Side-chain substitutions in a minibinder for a Streptomycetaceae regulatory protein

The target is a regulatory protein from Streptomycetaceae.

Target sequence: MKTMPIDQSQAMLILASESRPHFKDRDGQQPAIDRATGAHLHLVDVMFAFNGRAEVITVKVPEPGLGKGLKVGLPVVFTGLVASAWENEINGKDRHGISLRADAVTAKAGA

Starting binder sequence: ESIPEIAARVFIKALENGLDVENFPPYAELLKDADKEELDKLIEEQSEEIKEKAKSVLRSFNQ

Backbone model:
């Protein structure tokens, strides 16, 4: 199983950075395109507070899914947040990790 | 940049952005492990408006 939904109902997520466009290459010339929407993926950093701990996560969100009026420090919620396992070989060594994607990120209702 | 340092920066930014930080309980949790001396120093570097807001919010976390 390579892709799993993430239950954010027990966590608080706080926007930690302005969104930024994501690229496939390190020179920033080939936009990363979301297969599901055909849109340019952006990266969104959030602080994730869960189970008495906090960490920063980076989530890929297609450009149409970026909520309006988002400000650093604002509580946010993702729509369709999933984690995907990845694996590749770099320089003869196996590398692996987890990537995060959501359909959208919006301000959390609490105002 | 460590998690407590990021949390302190984001806290100040939230105040600058006019967000109602007192109603976002995770800030108390996110800042609990911050170096108090460094957090106080960061706060004292801010404008008087932000400094007053930051101190008021931090006091509310201790209630």
């Amino acid at each position: 199983m390579k892709t799993m939904p993430i239950d954010q109902s027990q966590a608080m997520l706080i926007l930690a950075s302005e969104s930024r466009p994501h690229f496939k290459d390190r020179d920033g010339q080939q936009p990363a395109i979301d297969r599901a929407t055909g849109a340019h993926l952006h990266l969104v950093d959030v602080m994730f507070a869960f189970n008495g701990r906090a960490e920063v996560i980076t989530v890929k969100v297609p450009e149409p899914g970026l909520g309006k009026g988002l400000k650093v420090g604002l509580p946010v919620v993702f729509t369709g947040l999933v984690a995907s396992a990845w694996e590749n070989e770099i320089n003869g060594k196996d590398r692996h990790g987890i990537s995060l994607r959501a359909d959208a990120v919006t301000a959390k209702a609490g105002a | 940049e460590s998690i407590p340092e990021i949390a302190a920066r984001v806290f100040i930014k939230a105040l600058e952005n006019g967000l109602d930080v007192e109603n976002f309980p995770p800030y108390a949790e996110l800042l609990k492990d911050a170096d108090k001396e460094e957090l106080d120093k960061l706060i004292e570097e801010q404008s008087e408006e932000i400094k007053e807001k930051a101190k008021s919010v931090l006091r509310s976390f201790n209630q």

All structures and binding outcomes here are predicted from models of the binder with its target, rather than measured.

Problem: What happens when the starting binder takes Lys13 to Arg in helix 1 and Leu30 to Pro in helix 2?

Solution: The mutant is predicted to bind more weakly, so the start remains the best design so far. Arg13 touches target Val72 as lysine did, while position 30 trades target Met47 for Ala54. Proline may disturb the helix, but the two effects cannot be separated.

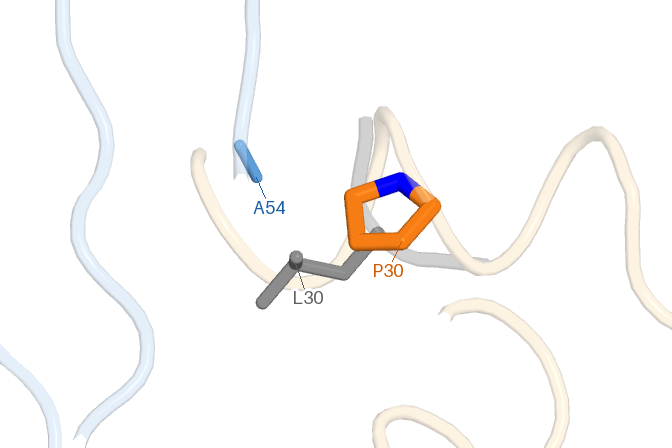
Leu30 to Pro near target Ala54, with the old binder overlaid on the new pose, the old side chain gray, the new orange and the target blue. Each close-up shows one of several predicted models, with close polar atoms joined by dashes; only those that persist from model to model count as bonds in the text.

Problem: How does Glu29 to Lys, in the binder's second helix, fare?

Solution: It is predicted to be deleterious and is dropped. Either side chain only grazes target Gly52. Elsewhere, binder Tyr27 gains target Ile14 and binder Val10 loses target Val72. These shifts do not clearly explain the cost of reversing the charge.

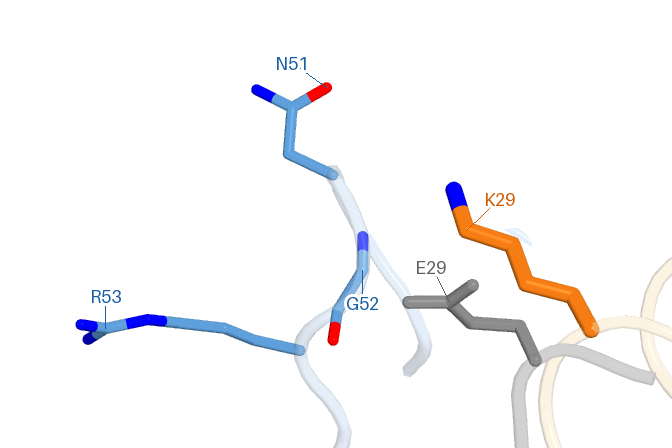
Glu29 to Lys beside target Asn51, Gly52 and Arg53.

Problem: What follows from pairing Ile6 to Val in binder helix 1 with Asp33 to Phe in helix 2?

Solution: This mutant is predicted to bind far more tightly and becomes the best design so far. Val6 keeps isoleucine's contacts with target Met47 and Val56. Asp33 had no steady partner, whereas Phe33 lies against target Ala49, Gly52, Arg53 and Ala54. Small residues such as alanine and glycine plausibly leave a shallow surface for the ring to cover, though the gain belongs to both substitutions together.

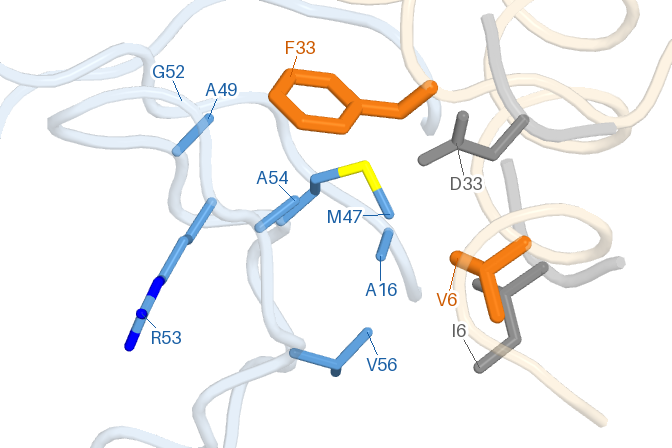
Ile6 to Val and Asp33 to Phe, with target Met47, Ala49, Gly52, Arg53, Ala54 and Val56.

Problem: With that pair in place, what does Val10 to Ile do in the binder's first helix?

Solution: The substitution is predicted to be neutral, and valine stays. Position 10 keeps target Ala16 and exchanges Ile14 for Met47, while binder Val6 loses target Val56. The extra carbon seems to rearrange hydrophobic contact without improving it.

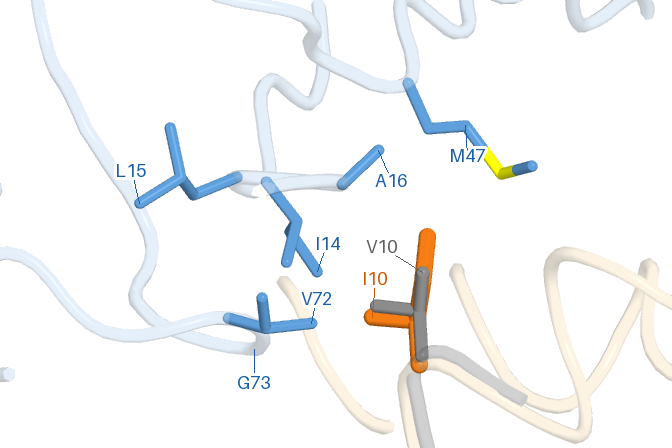
Val10 to Ile among target Ile14, Ala16 and Met47.

Problem: What if the binder takes Ala7 to Trp in helix 1 and Phe24 to Trp in the following loop?

Solution: The result is a poorer predicted binder, and neither substitution is kept. Trp7 adds target Ile14 to alanine's contact with Met47, and position 24 moves from target Gly110 to Met12, Ile14 and Pro75. However, binder Tyr27, Glu29 and Leu30 all lose contacts, suggesting that the bulky rings displace helix 2.

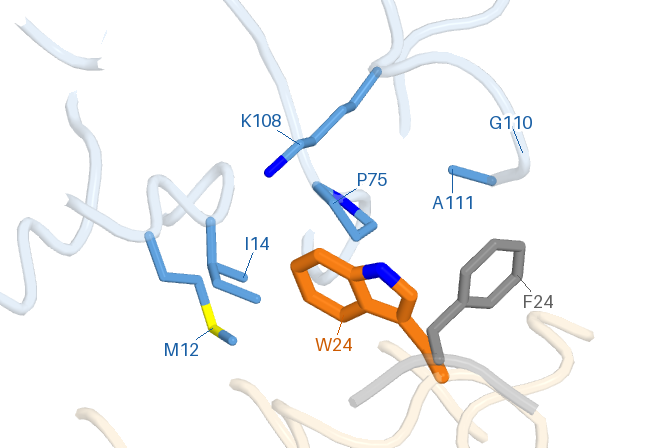
Phe24 to Trp with target Met12, Ile14, Pro75 and Gly110.

Problem: How do Tyr27 to Leu and Phe33 to Met, both in binder helix 2, affect the complex?

Solution: They are predicted to destabilize it greatly and are discarded. Tyr27 had touched target Ile14 and Pro75 and hydrogen-bonded to the Gly73 backbone, while Phe33 covered the target patch around Ala54. The mutant cannot be placed reliably, so its contacts are unknown. Leucine's side chain cannot make that hydrogen bond, which may contribute.

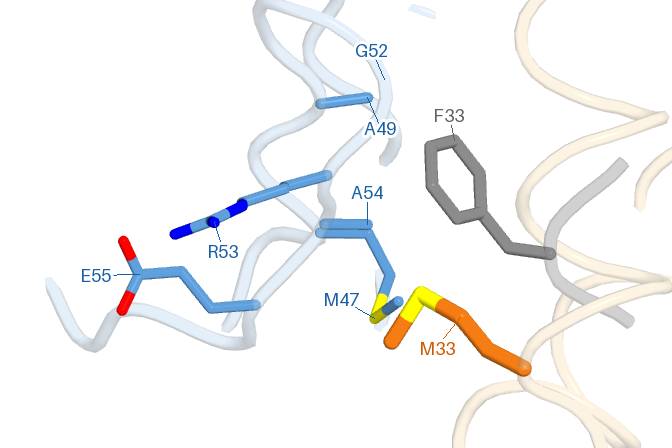
Phe33 to Met with target Ala49, Gly52, Arg53 and Ala54.

Problem: What comes of Ala14 to Gly together with Asn17 to Asp in binder helix 1?

Solution: Predicted binding is far weaker, so both are left behind. Ala14 had rested on target Gly73, and Asn17 had met target Lys71 and hydrogen-bonded to the Val72 backbone. No dependable arrangement emerges for the mutant. Glycine may loosen the helix, and aspartate lacks asparagine's side-chain hydrogen-bond donor, so either could be responsible.

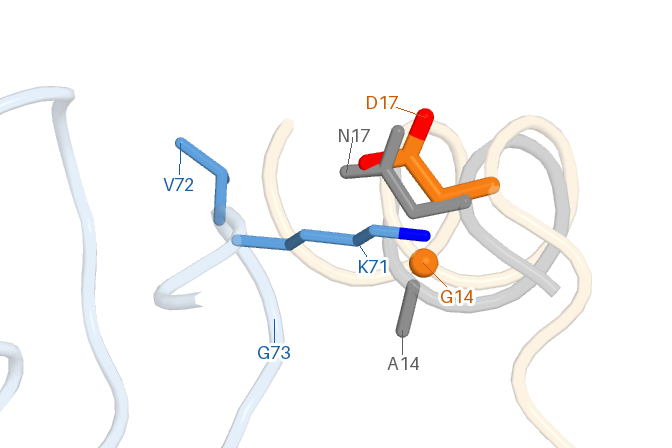
Ala14 to Gly and Asn17 to Asp near target Lys71, Val72 and Gly73.

Problem: How does the binder respond to Val6 to Trp in helix 1?

Solution: It is predicted to bind more weakly, and Val6 is retained. Tryptophan keeps target Met47 and Val56 and also reaches Ala16, hydrogen-bonding to its backbone. The added contacts do not explain the outcome, though so large a ring may fit only with strain.

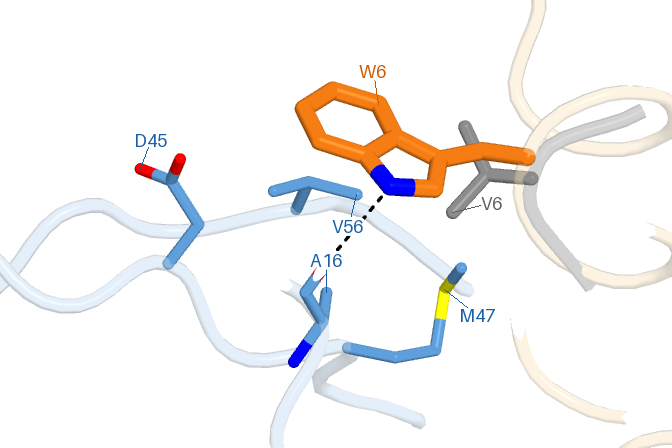
Val6 to Trp among target Ala16, Asp45, Met47 and Val56.

Problem: What is the effect of Phe33 to Leu in binder helix 2?

Solution: It is predicted to be deleterious and is not adopted. Leucine still reaches target Ala54 but gives up Ala49, Gly52 and Arg53. Hydrophobicity alone appears insufficient without the ring's broad face.

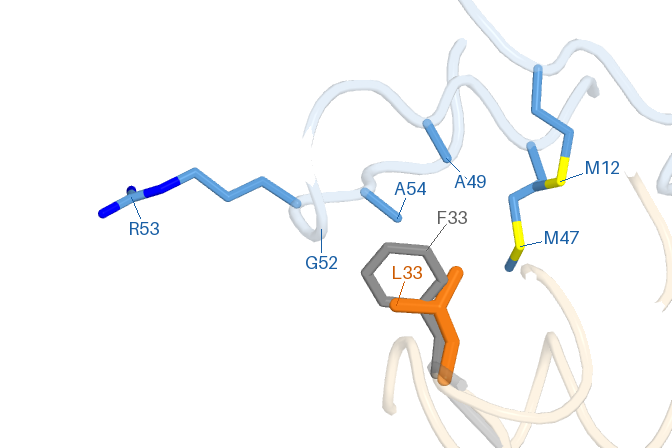
Phe33 to Leu beside target Ala49, Gly52, Arg53 and Ala54.

Problem: What does Leu30 to Gln do in the same binder helix?

Solution: It is predicted to destabilize the complex, so leucine stays. Both side chains touch target Met12, Ile14 and Met47. These nonpolar partners probably offer glutamine's amide little in return for the water it sheds.

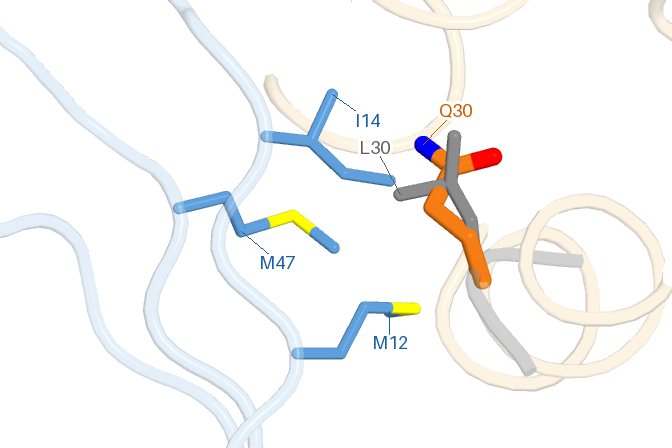
Leu30 to Gln against target Met12, Ile14 and Met47.

Problem: How does the binder's Phe33 to Met substitution fare alone?

Solution: This mutant is a poorer predicted binder and is set aside. Methionine holds target Ala49 and Ala54 but loses Gly52 and Arg53, again suggesting that the ring covers this patch better. The setback is smaller than when Tyr27 to Leu accompanies it, which implies that the binder's tyrosine matters too.

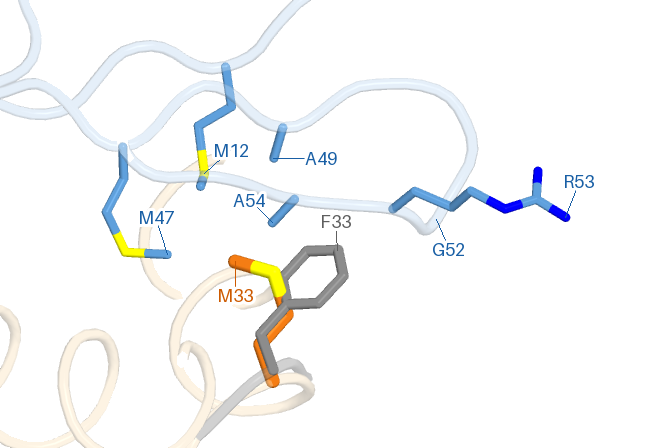
Phe33 to Met near target Ala49, Gly52, Arg53 and Ala54.

Problem: What happens with Lys13 to Met in binder helix 1?

Solution: Predicted binding is about the same, and lysine remains. Both residues lean on target Val72, so the contact probably depends on the side chain's nonpolar stretch rather than its charge.

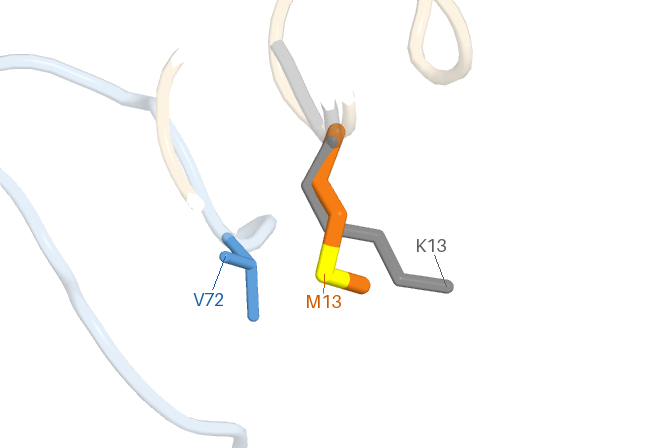
Lys13 to Met beside target Val72.

Problem: What follows from Phe24 to Asn in the loop before binder helix 2?

Solution: The substitution is predicted to be beneficial and joins the best design so far. Phenylalanine lay against target Gly110, whereas asparagine only brushes Gly110 and Ala111, and binder Pro26 gains target Pro75. A small polar residue may suit this edge of the interface and let its neighbors settle.

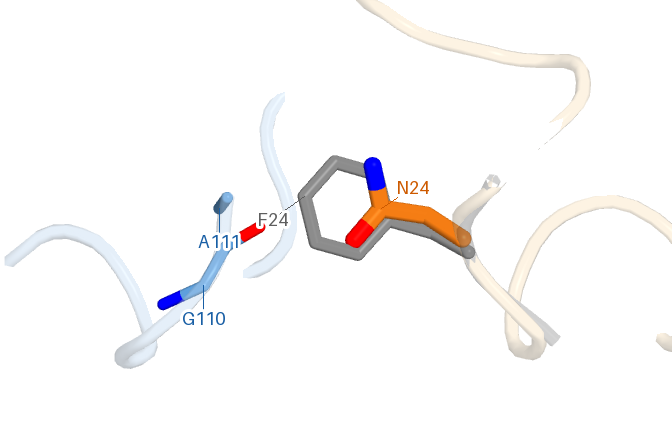
Phe24 to Asn near target Gly110 and Ala111.

Problem: In the binder carrying Asn24, what does Ala7 to Leu do in helix 1?

Solution: It is predicted to be strongly deleterious, and alanine stays. Either residue touches target Met47, but binder Ala14 loses target Gly73, and binder Pro26 shifts from target Ile14 and Pro75 to Met12. Extra bulk may push the helices out of position, consistent with the earlier mutant containing Trp7.

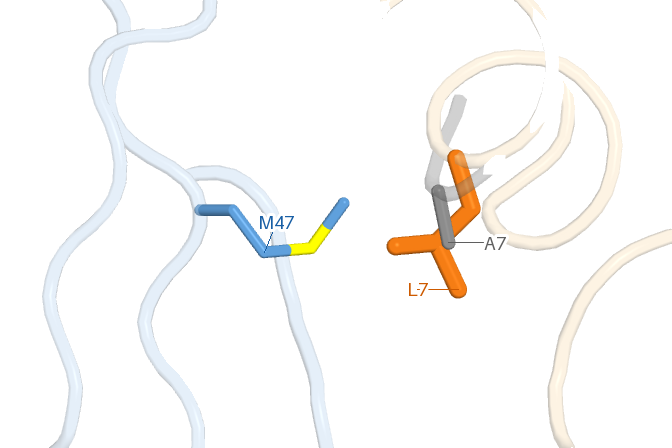
Ala7 to Leu against target Met47.

Problem: How does Phe33 to Leu fare now that the binder has Asn24?

Solution: The mutant is again predicted to bind more weakly, so Phe33 is kept. As before, leucine retains target Ala54 and loses Ala49, Gly52 and Arg53. The preference for the ring seems to hold with either loop residue.

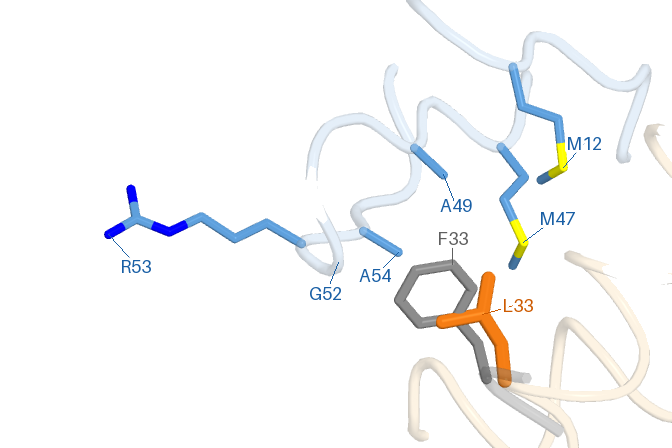
Phe33 to Leu with target Ala49, Gly52, Arg53 and Ala54.

Problem: What is the effect of Glu37 to Gln in binder helix 3?

Solution: It is predicted to be neutral and is not carried forward. Neither residue makes lasting contact with the target, which probably explains why removing the charge matters little.

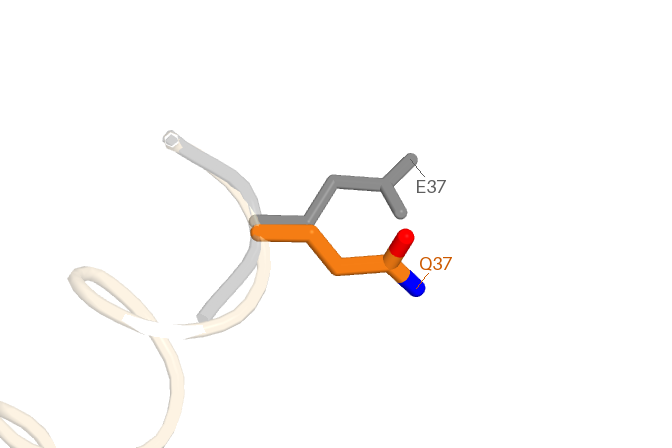
Glu37 to Gln, with no target residue near enough to draw.

Problem: What does Pro26 to Ala do in binder helix 2?

Solution: It is predicted to stabilize the complex and is kept. Proline sat against target Ile14 and Pro75, while alanine only skims these and Met12. Lighter contact does not itself explain the gain, but replacing the rigid ring may let the helix seat more comfortably.

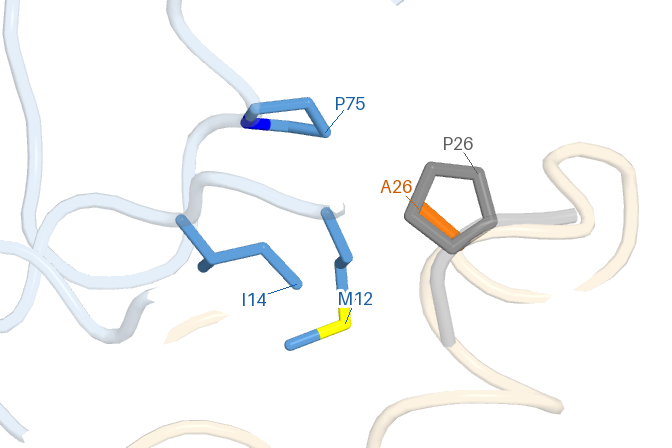
Pro26 to Ala near target Met12, Ile14 and Pro75.

The best design overall carries Ile6 to Val, Phe24 to Asn, Pro26 to Ala and Asp33 to Phe. It is a far better predicted binder than the start, and its interface is modeled with confidence.

Final binder sequence: ESIPEVAARVFIKALENGLDVENNPAYAELLKFADKEELDKLIEEQSEEIKEKAKSVLRSFNQ

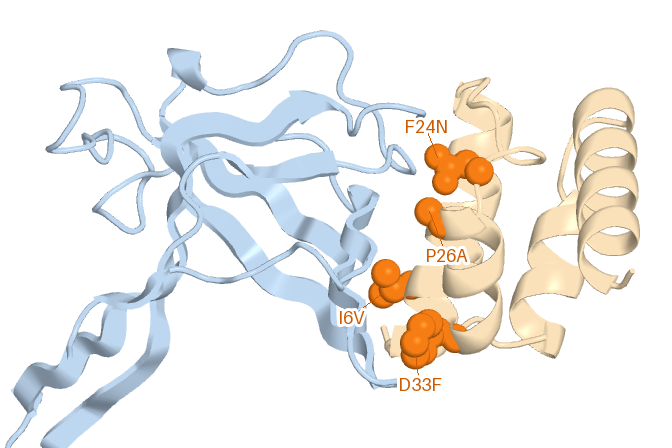
The final complex, with the target pale blue, the binder pale orange and side chains that differ from the start as orange spheres.

Against this target, the predictions favor a binder whose second helix offers an aromatic ring at position 33, for target Ala49 and Gly52 through Ala54, and a nonpolar leucine at 30, for target Met12 and Ile14. On the binder's first helix they favor modest hydrophobic side chains: Val6 and Ala7 against target Met47, and valine or isoleucine at 10 against target Ala16. They also support keeping binder Tyr27 and Asn17, which hydrogen-bond to the backbones of target Gly73 and Val72 respectively, along with binder Ala14, although that evidence comes from paired substitutions.

At the binder's edge, the models prefer a small polar residue at 24 and alanine at 26, and tolerate methionine at 13. They disfavor bulk at 6 or 7, lysine at 29, glutamine and possibly proline at 30, and leucine or methionine in place of the ring at 33.